Mutating a minibinder against a nuclear transport factor 2 family protein

The target is a nuclear transport factor 2 family protein from Burkholderiales.

Target sequence: MNESPTSTAMEPSAFLEPLAVYLEAFAEHDAARRGELLTRCLTADAEIWGPKRVFAGYAAISEKIAGFHKNWPECRLVLASGVNTFGNVARFAKAIVNEEGSVVASGQSVLELAPDGRISRVIPFWEALPPIPLLWPQHLAVPSSRETPNAA

Starting binder sequence: MSEEELIRRIAEVLGISEEQARRILELLAEGESLAEIIEDDNLFEFMSSEIRARYYYLTRYGRLSRREAARIVAEYVERRLRRRR

Structure prediction before any mutation:
Amino acid sequence: MNESPTSTAMEPSAFLEPLAVYLEAFAEHDAARRGELLTRCLTADAEIWGPKRVFAGYAAISEKIAGFHKNWPECRLVLASGVNTFGNVARFAKAIVNEEGSVVASGQSVLELAPDGRISRVIPFWEALPPIPLLWPQHLAVPSSRETPNAA
Amino acid sequence: MSEEELIRRIAEVLGISEEQARRILELLAEGESLAEIIEDDNLFEFMSSEIRARYYYLTRYGRLSRREAARIVAEYVERRLRRRR
Repeated sequence: MNESPTSTAMEPSAFLEPLAVYLEAFAEHDAARRGELLTRCLTADAEIWGPKRVFAGYAAISEKIAGFHKNWPECRLVLASGVNTFGNVARFAKAIVNEEGSVVASGQSVLELAPDGRISRVIPFWEALPPIPLLWPQHLAVPSSRETPNAA
Repeated sequence: MSEEELIRRIAEVLGISEEQARRILELLAEGESLAEIIEDDNLFEFMSSEIRARYYYLTRYGRLSRREAARIVAEYVERRLRRRR
């Protein structure tokens, strides 16, 4: 702990370093080497959230990565942006690319760091944001761009 | 329907890319069922919020097992794939 409370925000490199190791672990097909990489970048109780369940801990996360390789054996998870950060939280864009370098899927993730600098939580999103629901109140939505924007 | 049309239709119904849909078609050709595909966490996570919500409703409120929910969602997907529109 260094100084004023307002300086507790982590620099982008504090997120990028463990994120790089995490992406290397995601690329690693050998379970033993993948496990070693995961212990370097994740806390022991780290979570990856999924739509059906949370994958918690090194074994469950390693098994999830193995499932990724089974389904997409020649693809890689890669970074598609830098990080937006505040406190111990970051968000960033990501992609799955195939062997030719073409993008197979795109998304974003939210990532949390523990005090020791390792990742404690990853909340991934893959789906493009859907349109505002049809019955959503118009006064609570961004104005339609049907016409030239009206002056306020 | 041509293979390309089927791929586009799979992508549309599941809300995934055409390359992902091609991979799903390959898995089906290798003998996996749509229910097994819905049950796979590493395929399901890319699917549309509509597909995921149908599965979630069955497991959370319908109290069905994951396997049973996947089977029902797969039947819905099959019906959507057979429709002309």

All structures and binding effects described here are computed, and none has been measured.

Swap in F46L, in helix 4 of the binder, and the predicted binding matches that of the starting design, which serves as the reference until a design improves on it. F46 packs against target I96, A105 and W126. Leucine keeps I96 and W126 and trades A105 for W72, so a smaller hydrophobic side chain appears adequate here. The reference keeps F46.

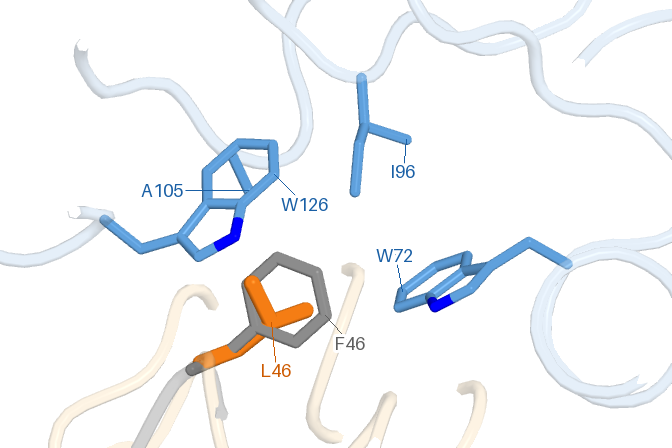
F46L beside target W72, I96, A105 and W126, with the old side chain gray, the new one orange and the target's residues blue. Here and below, any dashes link polar atoms that lie close in one sampled model; a bond that most other predictions lack is treated as absent in the text.

There is reason to expect that E45P, also in helix 4, makes binding weaker. E45 lies against target P51 and W126 and forms a salt bridge with target K64. Proline retains only P51, and binder R52 loses its own contact with that residue. Proline has no charge and no backbone NH to support a helix, and either may matter. E45 stays.

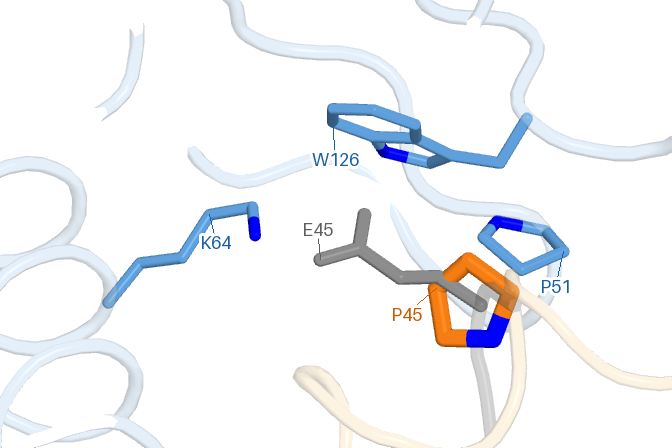
E45P with target P51, K64 and W126.

After the paired mutations E39R and S49Q, the binder is predicted to hold the target about as tightly as the reference does. Position 39, in helix 3, hydrogen bonds to target K52 through its backbone, a bond that survives the charge reversal. Position 49, in helix 5, keeps its backbone bond to target E127 but loses the one made by the serine hydroxyl, at no evident net cost. Neither mutation is kept.

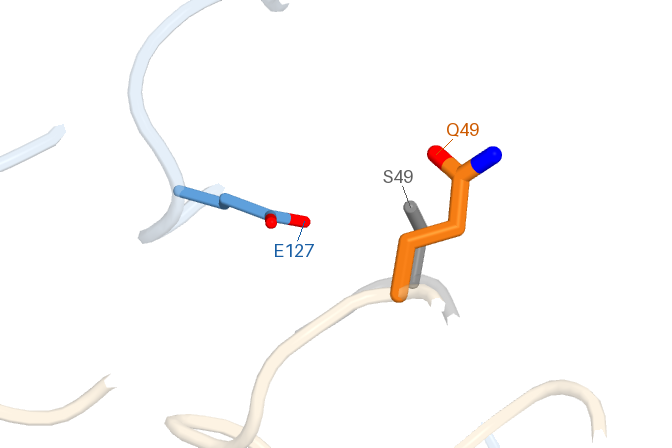
S49Q with target E127.

Checked computationally, D40N looks like an upgrade in binding. This loop residue hydrogen bonds to target N71 as either aspartate or asparagine, and binder R23 now also rests on target P73. A neutral amide may be cheaper to bury than a carboxylate, although the contacts change too little to establish the cause. This design becomes the reference.

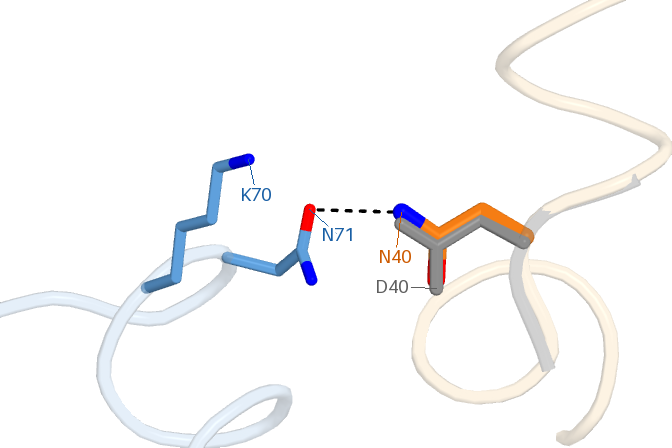
D40N with target K70 and N71.

E45P, now in the N40 background, gives a much worse binder by prediction. The model cannot place it reliably on the target, so there are no new contacts to read. The mutation again removes the glutamate that pairs with target K64 and packs on P51 and W126, and the repeat suggests that proline is a poor fit here. It is discarded.

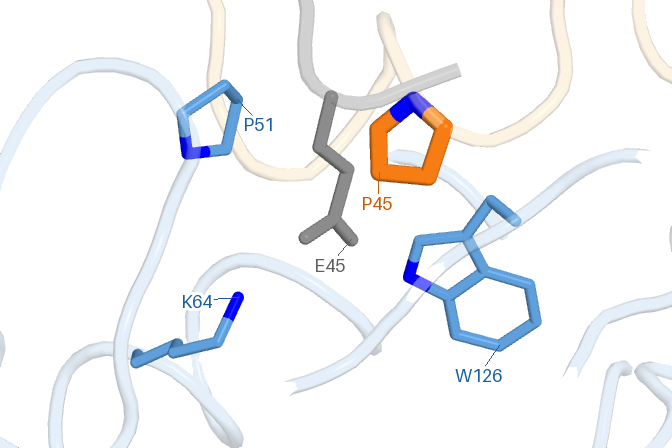
E45P with target P51, K64 and W126.

Carrying L27A and F44D, the binder is predicted to be severely impaired relative to the reference, and its position on the target becomes uncertain. L27, in helix 2, has no consistent target contact but may support the binder's fold. F44, in helix 4, packs against target P51 and K52, and aspartate replaces its broad nonpolar ring with a small charged group. Either mutation could be responsible, and both are dropped.

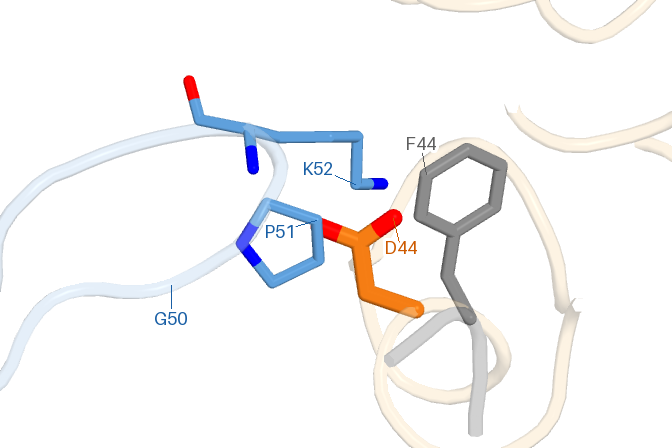
F44D, overlaid on the reference pose, with target G50, P51 and K52.

Swap in Y56F, in helix 5, and the modelled binder ends up binding much like the reference. The tyrosine makes no lasting contact with the target, whereas phenylalanine packs on target P51 and K52. Meanwhile binder N42 loses its hydrogen bond to the backbone of target K64, so the gain and loss may cancel. Y56 is retained.

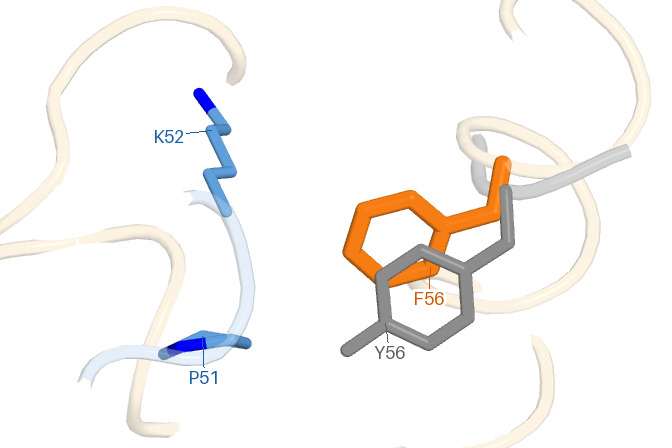
Y56F with target P51 and K52.

There is reason to expect that S17T, in the loop before helix 2, weakens binding. Both serine and threonine hydrogen bond to the backbone of target V104. Elsewhere, binder N42 again loses its bond to the target K64 backbone, but the same loss accompanies Y56F without a net penalty, so the contacts leave this result unexplained. The reference is unchanged.

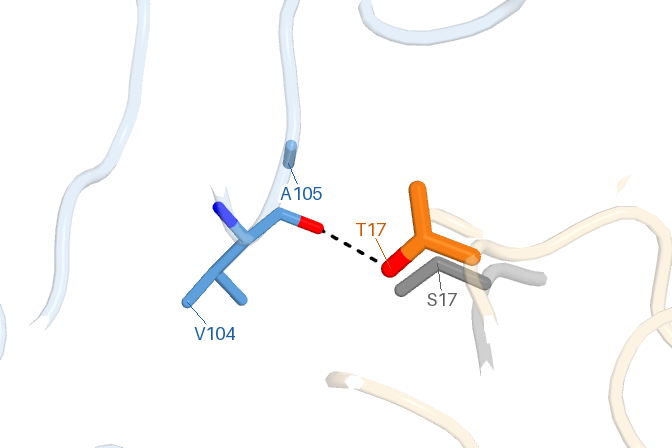
S17T with target V104 and A105.

After S17T and R66E together, the binder is predicted to hold on more tightly than the reference does. T17 bonds to target V104 as before. In helix 6, R66 lies against target R53, placing two positive charges together, and glutamate turns that pairing into a salt bridge. Binder D41 also gains packing on R53, while binder N42 packs on target K64 in place of bonding to its backbone. Since S17T alone is unfavorable, the gain most likely comes from R66E. Both mutations pass into the new reference.

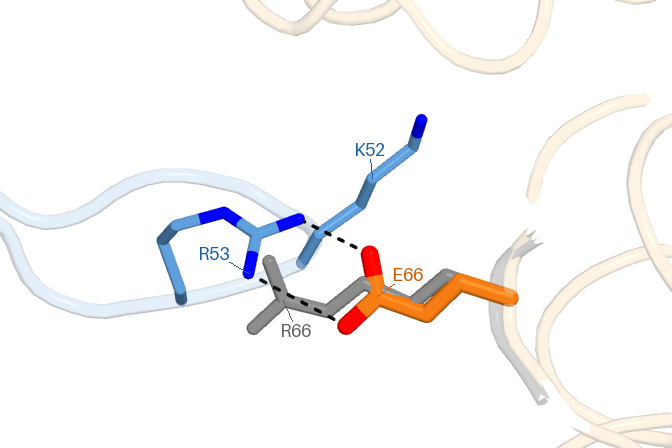
R66E with target K52 and R53.

Checked computationally, N42W in helix 4 looks like a downgrade in binding. N42 hydrogen bonds to the side chain of target K64 and nestles against target G67, F68 and N71. Tryptophan keeps this packing and reaches target F26, but bonds to the K64 backbone instead of its side chain. Binder E45 gains a hydrogen bond to target W126, while binder D41 and L43 lose packing on target R53 and N71, respectively. The bulky ring probably displaces its neighbors, and N42 stays.

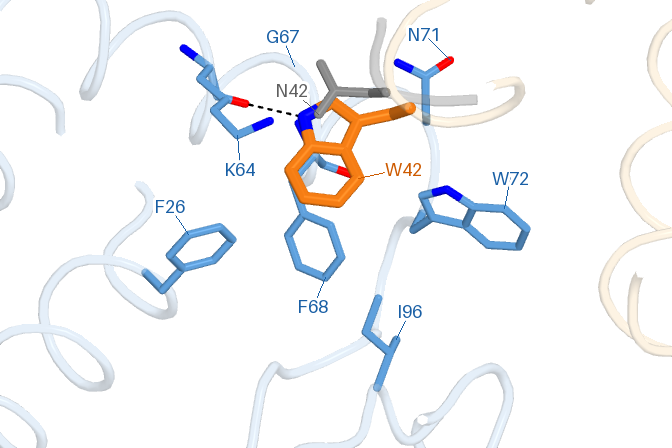
N42W with target F26, K64, G67, F68, N71, W72 and I96.

E39K brings no predicted change in binding. Like glutamate and arginine before it, lysine bonds to target K52 through the binder's backbone, which probably explains why the side chain's charge matters so little. The reference keeps E39.

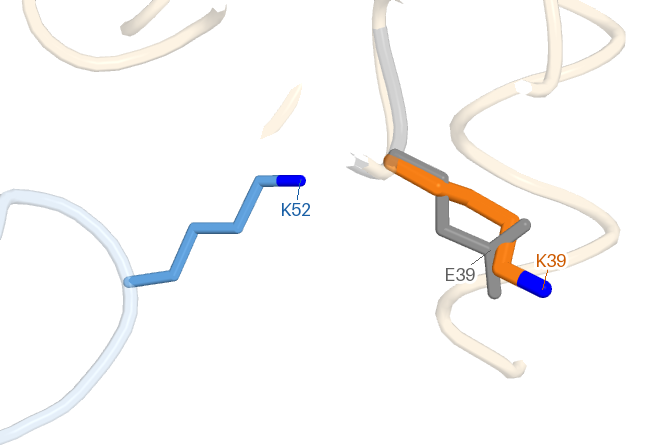
E39K with target K52.

Carrying E45Y, the binder is greatly impaired in predicted binding. Tyrosine packs on target G50, P51, K64, P124 and W126 and hydrogen bonds to the backbone of target W49, while binder Y56 gains contacts with P51. However, the salt bridge to K64 disappears, and binder N42 and R52 lose packing on K64 and P51, respectively. Proline and tyrosine both remove the negative charge, which suggests that it is worth more here than extra contact surface. E45 is kept.

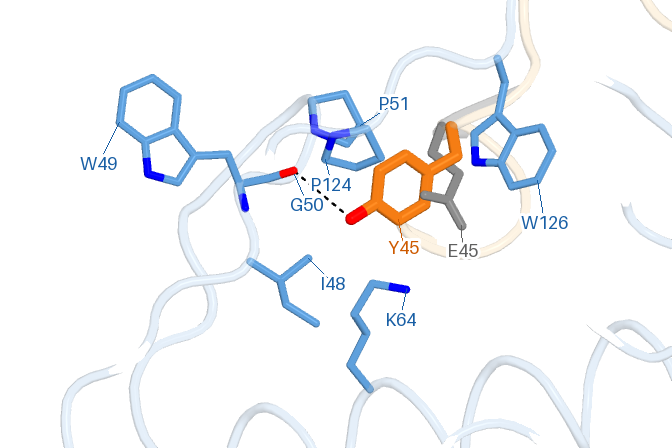
E45Y with target I48, W49, G50, P51, K64, P124 and W126.

Swap in Y55Q, in helix 5, and predicted binding ends up about level with the reference. Y55 packs against target K52, whereas glutamine only grazes it. The ring therefore seems to contribute little, though the mutation offers no advantage and is not adopted.

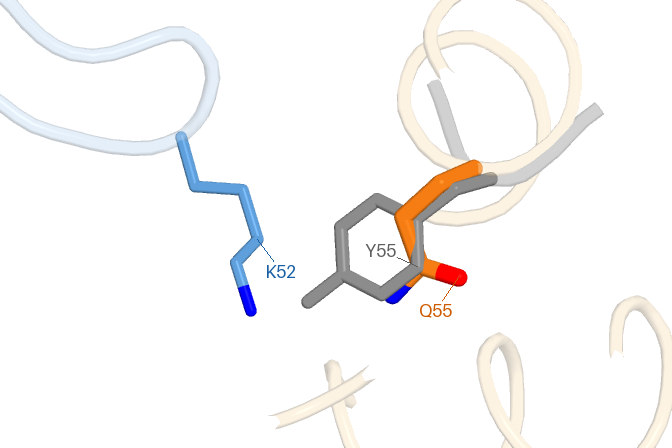
Y55Q with target K52.

There is reason to expect that Y55D makes binding far weaker. No reliable bound arrangement emerges, even though an acid near target K52 might seem attractive. Glutamine is tolerated, so loss of the ring is unlikely to be the whole cause. Aspartate is short, charged and poorly suited to helices, and may disturb the binder itself. Y55 remains.

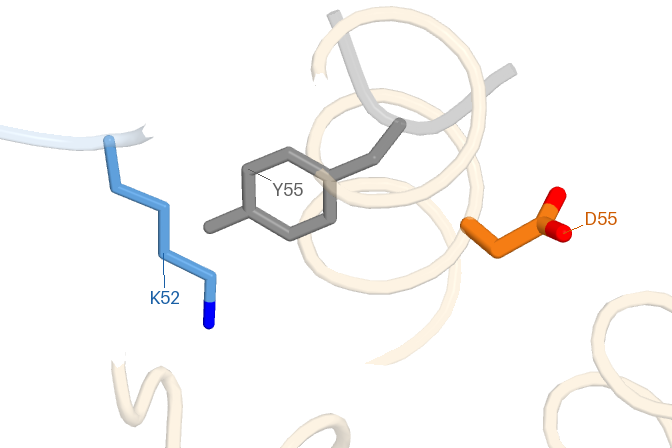
Y55D, overlaid on the reference pose, with target K52.

After Q20E and F44L, the binder is predicted to hold the target much more loosely than the reference does, with no dependable placement. Q20, in helix 2, packs on target W72 and V104, where glutamate would bring a charge against nonpolar groups. Leucine at 44 removes the ring that covers target P51 and K52. The two effects cannot be separated, and neither mutation is carried forward.

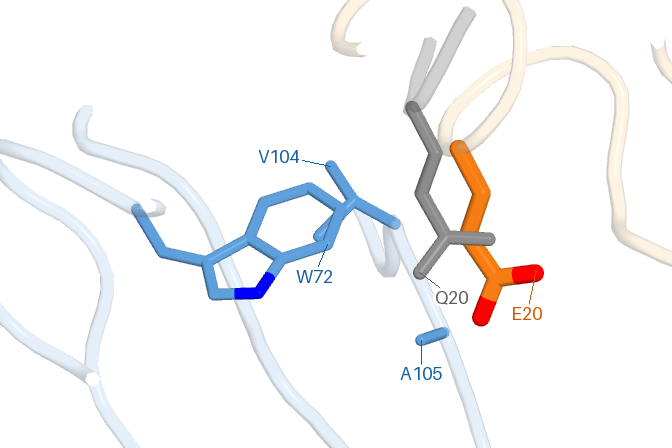
Q20E with target W72, V104 and A105.

Checked computationally, Q20A looks like an upgrade in binding. Alanine keeps the contact with target W72 and gives up V104, which binder T17 now packs against. Binder E19 gains contact with target S102, and binder N42 exchanges its packing on target K64 for the hydrogen bond to that residue's backbone. A small, helix-favoring side chain plausibly lets this part of the binder settle closer. The mutation is kept.

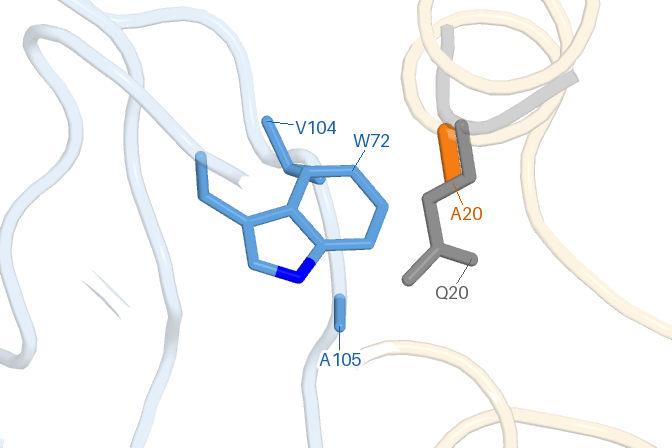
Q20A with target W72, V104 and A105.

This design is the best overall. It carries S17T, Q20A, D40N and R66E, has a confidently modelled interface, and is predicted to bind far better than the starting design.

Final binder sequence: MSEEELIRRIAEVLGITEEAARRILELLAEGESLAEIIENDNLFEFMSSEIRARYYYLTRYGRLSEREAARIVAEYVERRLRRRR

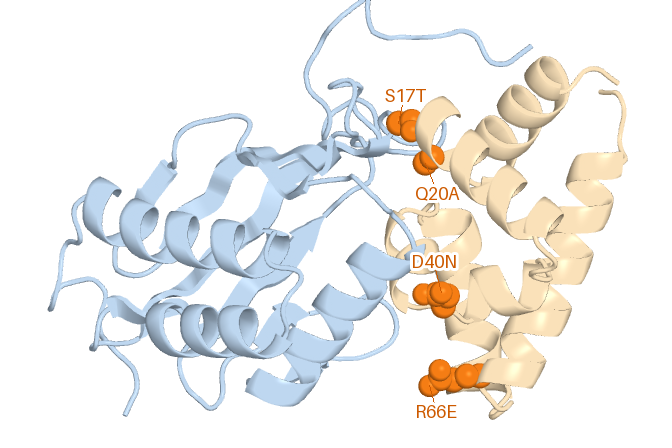
The final complex, with the target pale blue, the binder pale orange and the side chains that differ from the start shown as orange spheres.

The predictions favor a binder that centers its interface on helix 4 and complements the target's positive charges, with glutamate at binder position 45 for target K64 and at 66 for target R53. They favor compact, neutral side chains near target N71 and W72: asparagine at 40 and 42, and alanine at 20. Position 46 accepts phenylalanine or leucine against target I96 and W126. Phenylalanine at 44, over target P51 and K52, is prudent to keep, although it is only ever changed alongside another residue. Position 39 binds through its backbone and tolerates either charge, and 55 accepts tyrosine or glutamine.

The predictions disfavor proline or tyrosine at 45, tryptophan at 42, aspartate at 55, a positive charge facing target R53, and threonine at 17 as a lone change. Against this target, matching charge and size appears to count for more than adding contacts.